Biochemist: What are the two sequences?

Structural biologist: The target, a WXG100 family type VII secretion target from Bacillales, is MMDDKKISQYLNDIQNLSAAESELDTFIGSLREAQLKYRDSIEQLYSWKAGEAKERASQWSADFFLELSKKIHRLEDKRYDIIQTRKRLDSLMRAEINSGPKW

The starting 79-residue minibinder is SSAMEQAIQNMKSLLEELEEMEEDGEGMSEEEKEKLKKAKDKLLDALIELMPTVKDIDETLASLDGKLDYNSGFKKGKQ

Folding the sequences together gives this model.
């Protein structure tokens, strides 16, 4: 009854953000799973001969783990932003539904 | 992305070093060679799984920024 085009646009934008959130959750989950496999492979590496190779592997693995963790944190920050934007759009849509003249 | 590319190159260099140690073999028992092979194979498997996903991170961040920017007009409209 109210501005149906405006409400439909809010609903479409909310649905698009929900799809992006779902895809991002899957992507972050895949990265975390791969990061755990990487950690396990490095721990296997430490189980063999000590020395310069182990120390170099430890340093390089820490660097890679740190850089990957930074990227994962940025993705998690974007996930939060998507959720907050969806909530704001939901609030705007509810305000639009409630603002129309009754009579 | 440059820092992540350098980290990837460091891991590739580690794999090359492990392969050189495996090929040299001098002074290593058969048990040590088997442990080295297992460690190398596990690291290689992990990197193969990670590489496509890691290469996509920056592209994914850019796509998400585009979706958030598109909806920024709603944020300004909220003001």
């Amino acid at each position: 009854m109210m501005d149906d085009k405006k409400i439909s646009q809010y609903l479409n934008d909310i649905q698009n953000l929900s799809a992006a959130e779902s895809e991002l959750d899957t992507f972050i989950g895949s990265l975390r799973e791969a990061q755990l496999k990487y950690r396990d492979s490095i721990e296997q590496l430490y189980s063999w001969k000590a020395g310069e190779a182990k120390e170099r592997a430890s340093q390089w693995s820490a660097d890679f783990f740190l850089e990957l963790s930074k990227k994962i944190h940025r993705l998690e920050d974007k996930r939060y932003d998507i959720i907050q934007t969806r909530k704001r759009l939901d609030s705007l849509m509810r305000a639009e539904i409630n603002s129309g003249p009754k009579w | 992305s440059s820092a992540m590319e350098q980290a990837i190159q460091n891991m590739k260099s580690l794999l090359e070093e492990l392969e050189e140690m495996e090929e040299d073999g001098e002074g290593m028992s058969e048990e040590e060679k088997e442990k080295l092979k297992k460690a190398k194979d596990k690291l290689l498997d992990a990197l193969i799984e990670l590489m496509p996903t890691v290469k996509d991170i920056d592209e994914t961040l850019a796509s998400l920024d585009g979706k958030l920017d598109y909806n920024s007009g709603f944020k300004k409209g909220k003001q």

Biochemist: And the site?

Structural biologist: Two binder helices lie along a helical target surface, with hydrophobic Phe27, Leu31, Tyr38, Trp48, Trp60 and Phe64 and charged Lys37, Lys71 and Lys78. All structures and effects on binding here are computed, not measured. Each binder mutant is compared with the best design so far, the incumbent.

Biochemist: Binder Leu68 sits against target Asp81 and Ile82. How should p.Leu68Lys rank?

Structural biologist: Far below the incumbent in predicted binding, with no reliable placement. Lysine might pair with Asp81, but probably serves Ile82 poorly.

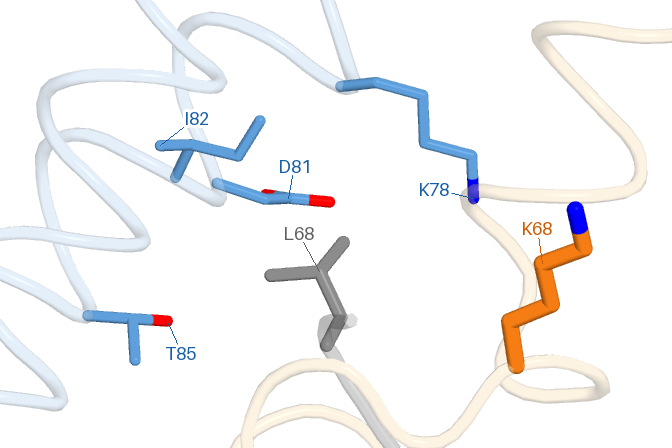
p.Leu68Lys on the earlier pose near target Asp81 and Ile82, with the old side chain gray, the new orange and target residues blue. Here and below, any dashes link polar atoms that lie close in one sampled model; a bond that most other predictions lack is treated as absent in the text.

Biochemist: Binder Leu64 touches target Leu24 and Lys78, while the binder's own Lys78 has no stable partner. Does p.Leu64Glu with p.Lys78Phe improve binding?

Structural biologist: No, predicted binding declines, and the docking is uncertain. A carboxylate beside target Leu24 may be costly, though the mutations aren't separated.

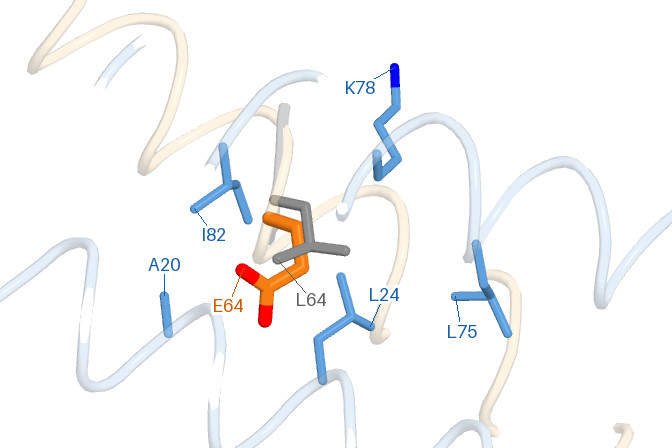
p.Leu64Glu with target Leu24, Lys78 and Ile82.

Biochemist: Binder Asp45 makes no lasting target contact. Is the complex more or less stable with p.Asp45Glu?

Structural biologist: More stable, as modelled, so this becomes the incumbent. Glu45 has no partner either, but binder Leu47 gains target Phe64 and binder Leu50 gains target Leu68. Glutamate's greater helix propensity may help indirectly.

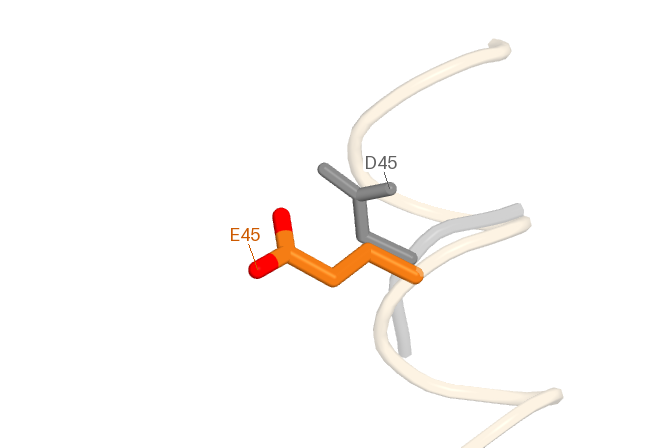
p.Asp45Glu, with no target residue close enough to draw.

Biochemist: Binder Met4 contacts target Phe64, Glu67, Leu68 and Lys71; Leu36 meets target Trp48; Asp58 pairs with target Lys71. What do p.Met4Asn, p.Leu36Trp and p.Asp58Tyr do to affinity?

Structural biologist: Predicted affinity falls steeply, and no convincing pose emerges. Lost packing, added bulk and a lost salt bridge could each contribute.

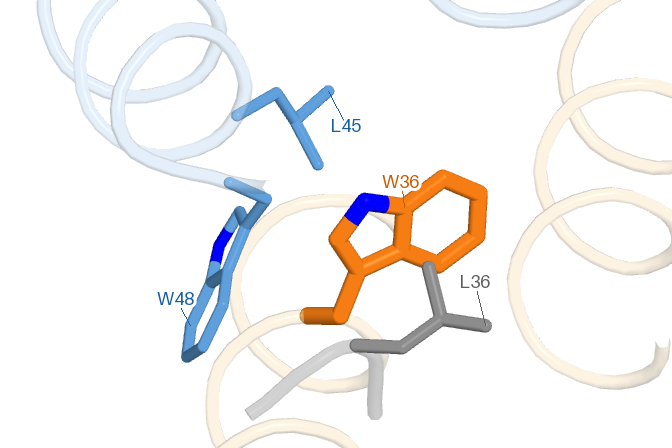
p.Leu36Trp with target Leu45 and Trp48.

Biochemist: Binder Lys35 now lacks a steady partner; Leu61 touches target Arg74, Leu75 and Lys78; Leu64 touches target Leu24, Lys78 and Ile82. Would p.Lys35Arg, p.Leu61Ile and p.Leu64Val disrupt binding?

Structural biologist: No, they enhance predicted binding, and all are carried forward. Arg35 reaches target Trp48, Ile61 keeps Arg74 and Leu75, and Val64 keeps Lys78 and Ile82. Arginine stacks well on aromatic rings and the other swaps stay hydrophobic, but credit can't be divided.

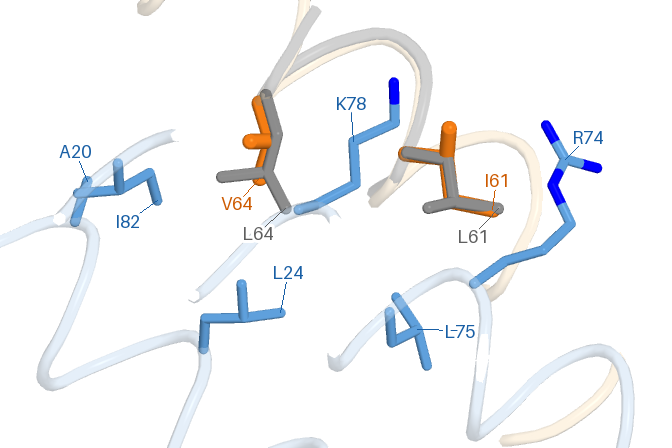
p.Leu64Val and p.Leu61Ile with target Arg74, Leu75, Lys78 and Ile82.

Biochemist: Binder Met4 still lies on target Phe64, Glu67, Leu68 and Lys71, and binder Lys78 remains free. Is p.Met4Ser with p.Lys78Met a worse binder?

Structural biologist: Yes, far worse by prediction. Ser4 only grazes target Lys71, and Met78 finds no partner. Losing methionine's long, nonpolar reach is the likelier cause.

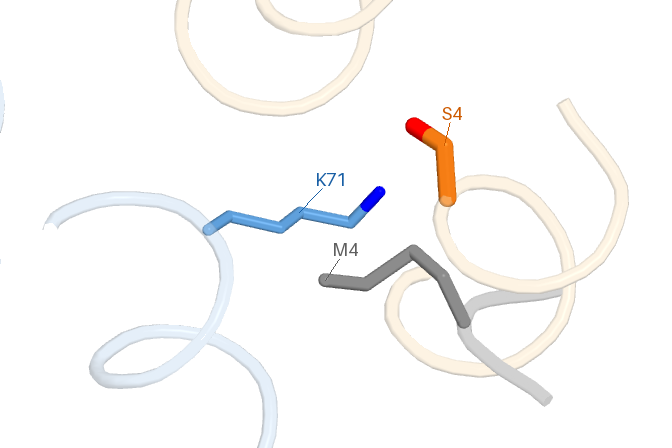
p.Met4Ser with target Lys71, the old binder laid onto the new pose.

Biochemist: Binder Thr53 and Ile57 share target Phe27 and Leu31, with Ile57 also on Lys71 and Leu75. Where do p.Thr53Phe and p.Ile57Trp rank, combined with p.Met4Asn at the Phe64 patch?

Structural biologist: Far below the incumbent, as computed. Phe53 adds target Ser30, Trp57 loses Leu31, and Asn4 retains only Lys71. That fits a need for Met4, though the larger rings may also crowd each other.

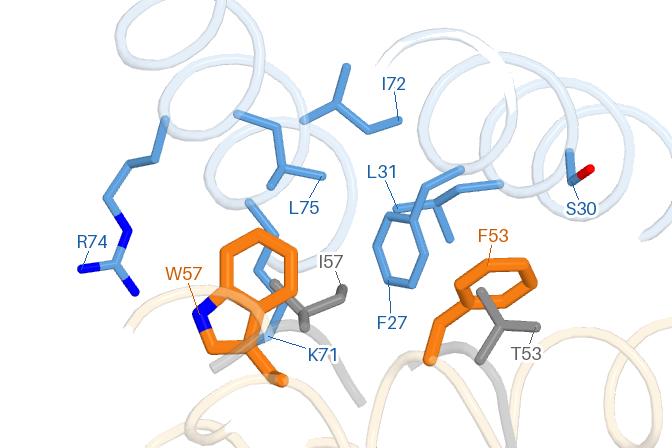
p.Ile57Trp and p.Thr53Phe with target Phe27, Leu31 and Leu75.

Biochemist: Binder Leu14 rests on target Ala57 and Trp60, and Ile61 on target Arg74 and Leu75. Does p.Leu14Phe with p.Ile61Leu improve binding?

Structural biologist: No, predicted binding declines sharply. Phe14 adds target Leu45 and Leu61 regains Lys78, but binder Ser13 leaves Trp60. Earlier incumbents had Leu61, so I suspect the ring's bulk.

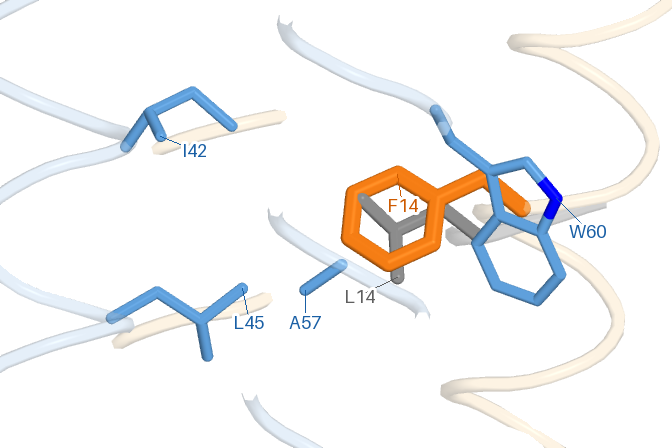
p.Leu14Phe with target Leu45, Ala57 and Trp60.

Biochemist: Binder Thr60 touches target Phe27, and Tyr70 brushes target Asp13. How stable is the complex with p.Thr60Met and p.Tyr70Ile?

Structural biologist: About equally stable in the model, so the incumbent stays. Met60 spreads over target Glu23, Leu24, Phe27 and Leu75, while Ile70 has no steady contact. The extra packing may add little, or be offset.

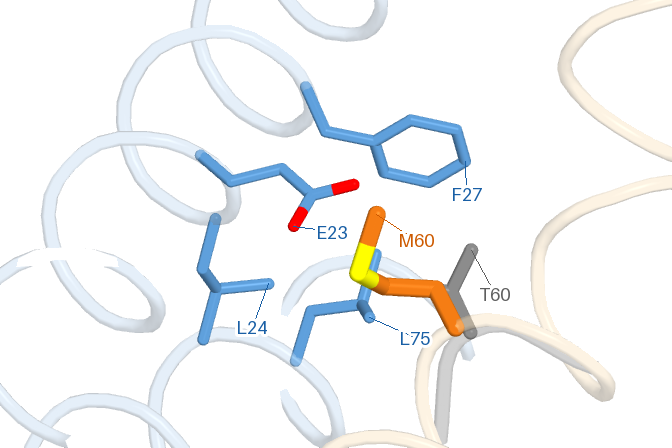
p.Thr60Met with target Glu23, Leu24, Phe27 and Leu75.

Biochemist: Binder Glu49 forms a salt bridge with target Lys37. How does p.Glu49Lys affect affinity?

Structural biologist: Predicted affinity drops greatly. Lys49 puts positive charge beside target Lys37, and binder Leu43 loses Ser41 and Ile42. Attraction has presumably become repulsion.

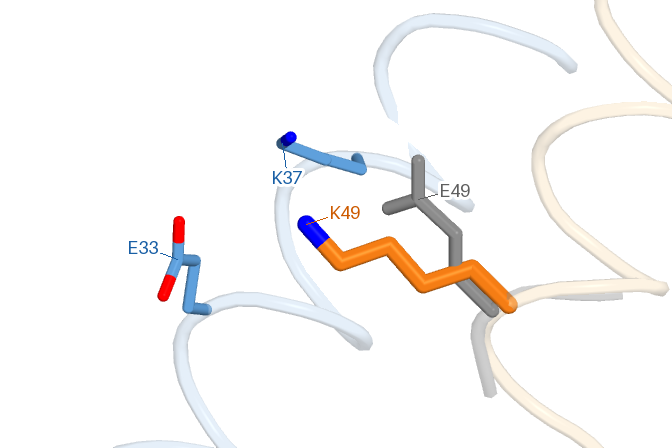
p.Glu49Lys with target Glu33 and Lys37.

Biochemist: Binder Ala46 nestles against target Tyr38. Would p.Ala46Arg disrupt binding?

Structural biologist: Yes, severely, the model says. Arg46 lies against target Lys37 instead, and binder Leu47 loses Tyr38 and Phe64. This spot probably has room only for something small.

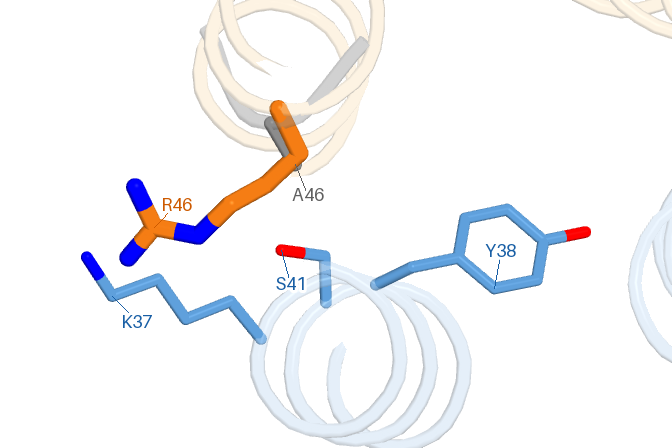
p.Ala46Arg with target Lys37, Tyr38 and Ser41.

Biochemist: Binder Ser1 skims target Lys71, Asn10 lies on target Trp60, and Glu32 skims target Trp48. Do p.Ser1Glu, p.Asn10Tyr and p.Glu32Met make a worse binder?

Structural biologist: Yes, a much worse one in prediction, without a dependable pose. Tyrosine might crowd Trp60, but no contacts establish that.

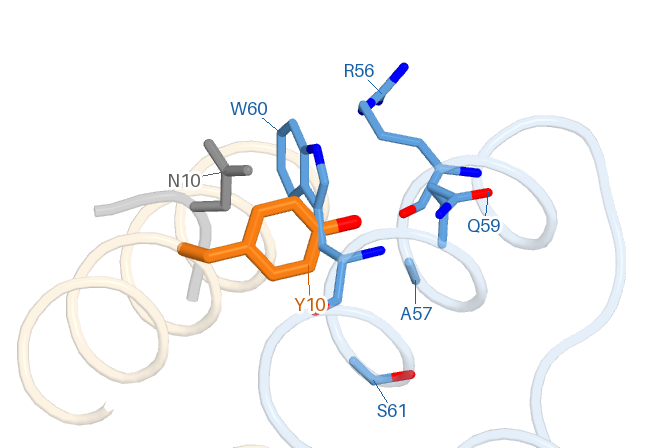
p.Asn10Tyr on the earlier pose, with target Arg56, Ala57 and Trp60.

Biochemist: Binder Ile57 spans target Phe27, Leu31, Lys71 and Leu75. How should p.Ile57Thr rank?

Structural biologist: Far below the incumbent in predicted binding. Thr57 loses target Phe27 and Leu31. Threonine is smaller and polar, and the tryptophan mutant also lost Leu31, so both shape and hydrophobicity seem to matter.

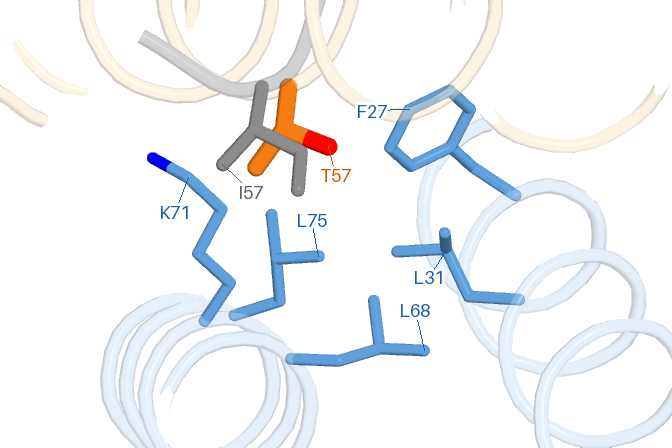
p.Ile57Thr with target Phe27, Leu31, Lys71 and Leu75.

Biochemist: Binder Ala7 meets target Phe64, Ala39 meets target Leu45, and Lys42 meets target Ser41 and Gln44. Do p.Ala7Asp, p.Ala39Lys and p.Lys42Tyr improve binding?

Structural biologist: No, computed binding declines heavily, with no trustworthy arrangement. Charges replacing alanines against hydrophobic residues are plausible culprits, though neither is isolated.

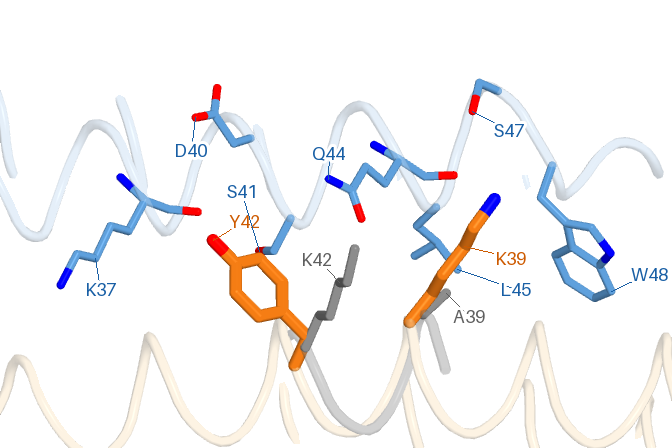
p.Ala39Lys and p.Lys42Tyr on the earlier pose, with target Ser41, Gln44 and Leu45.

Biochemist: Binder Asn10 contacts target Trp60, and Ala46 target Tyr38. Is the complex more or less stable with p.Asn10Met and p.Ala46Gln?

Structural biologist: Much less stable, as modelled. The binder shifts: Met10 takes over target Phe64, Glu67 and Leu68 from Met4, while Gln46 only brushes Ser30, Ala34 and Tyr38. Crowding at position 46 could again contribute.

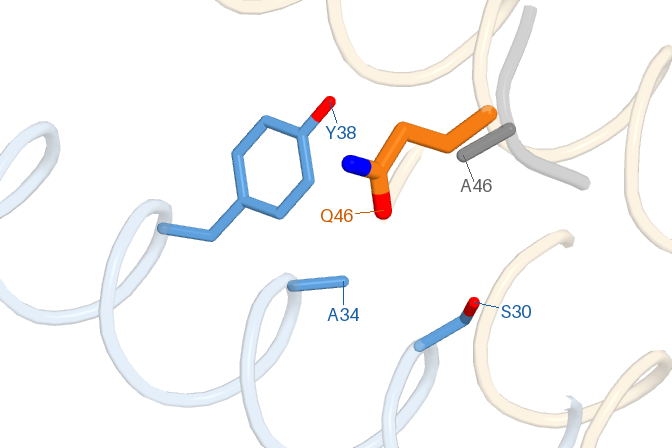
p.Ala46Gln with target Ser30, Ala34 and Tyr38, the old binder laid onto the new pose.

Biochemist: Binder Ala3 touches target Glu67, and Glu49 pairs with target Lys37. What do p.Ala3Leu and p.Glu49Gln do to affinity?

Structural biologist: Expected affinity decreases markedly. Leu3 keeps target Glu67; Gln49 touches Glu33 and Ala34 and hydrogen-bonds to Lys37. A neutral amide may not substitute for the charge, though Leu3 could share the blame.

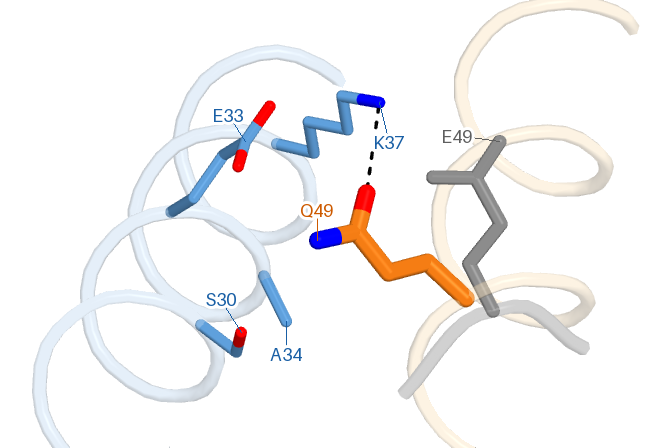
p.Glu49Gln with target Glu33, Ala34 and Lys37.

Biochemist: Binder Ala3 adjoins target Glu67, and Tyr70 lightly meets target Asp13. Would p.Ala3Ile with p.Tyr70His disrupt binding?

Structural biologist: Yes, predicted disruption is large. Ile3 keeps target Glu67 and His70 has no stable partner, while binder Met11 loses Trp60 and Leu14 loses Ala57. Bulk at position 3 may unsettle the first helix, but the local contacts don't explain it.

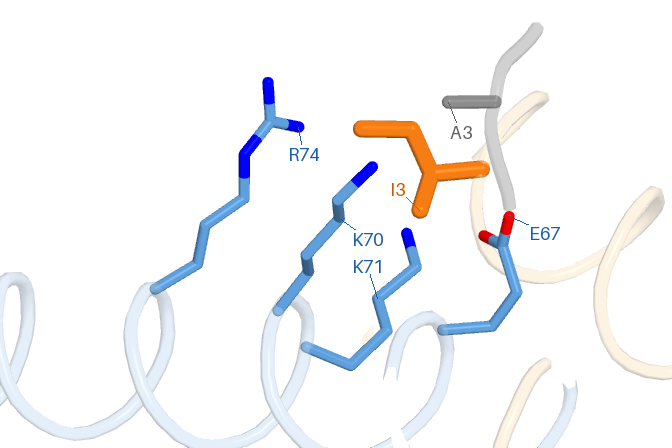
p.Ala3Ile with target Glu67 and Lys71, the old binder laid onto the new pose.

Biochemist: Binder Glu32 grazes target Trp48, Leu47 contacts target Tyr38 and Phe64, and Thr60 contacts target Phe27. Do p.Glu32Trp, p.Leu47Val and p.Thr60Tyr make a worse binder?

Structural biologist: Yes, predicted binding is worse, in a different pose. Trp32 meets target Leu45, Val47 meets Leu31 and Lys71, and Tyr60 touches Leu17 and hydrogen-bonds to Asp13 and Asn16. The rearrangement obscures which mutation matters.

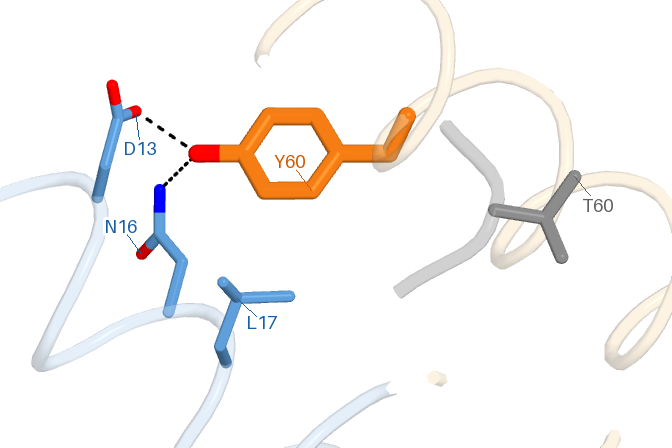
p.Thr60Tyr with target Asp13, Asn16 and Leu17, the old binder laid onto the new pose.

Biochemist: Binder Glu17 forms a salt bridge with target Arg56, and Thr53 touches target Phe27 and Leu31. How should p.Glu17Met with p.Thr53Phe rank?

Structural biologist: Above the incumbent in predicted binding, so both are kept. Met17 trades the bridge for target Ala53 and Ala57, while Phe53 covers Phe27, Ser30, Leu31 and Ala34. Either gain in nonpolar packing could be responsible. The earlier Phe53 mutant probably suffered from its companion mutations.

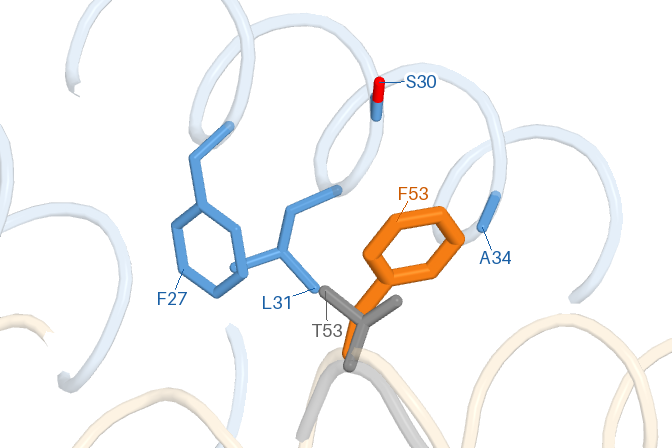
p.Thr53Phe with target Phe27, Ser30, Leu31 and Ala34.

Biochemist: Which design is best overall?

Structural biologist: That one, carrying p.Glu17Met, p.Lys35Arg, p.Asp45Glu, p.Thr53Phe, p.Leu61Ile and p.Leu64Val. Its modelled interface is confident, and its predicted binding far exceeds the start's.

Its sequence is SSAMEQAIQNMKSLLEMLEEMEEDGEGMSEEEKERLKKAKDKLLEALIELMPFVKDIDETIASVDGKLDYNSGFKKGKQ

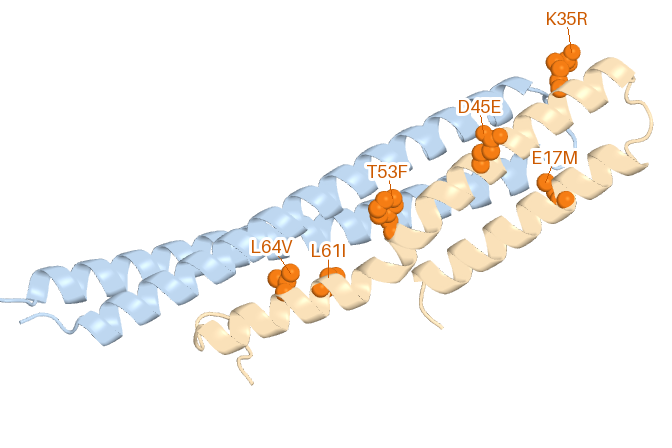
The final complex, target pale blue and binder pale orange, with side chains that differ from the start as orange spheres.

Biochemist: So what does this target want from a binder?

Structural biologist: The predictions favor a long hydrophobic face with well-fitted side chains. Single mutations support binder Ile57 against target Phe27 and Leu31, Leu68 against target Ile82, small Ala46 against target Tyr38, acidic Glu49 opposite target Lys37, and glutamate at the noncontacting position 45.

Combined mutations point, less surely, to binder Met4 on target Phe64, Leu14 on Trp60, Met17 on Ala53 and Ala57, Phe53 on Phe27, aliphatic residues at 61 and 64, and alanines at 3, 7 and 39. Avoid charged or polar replacements at the hydrophobic contacts, bulk where alanine fits closely, and positive charge facing target Lys37.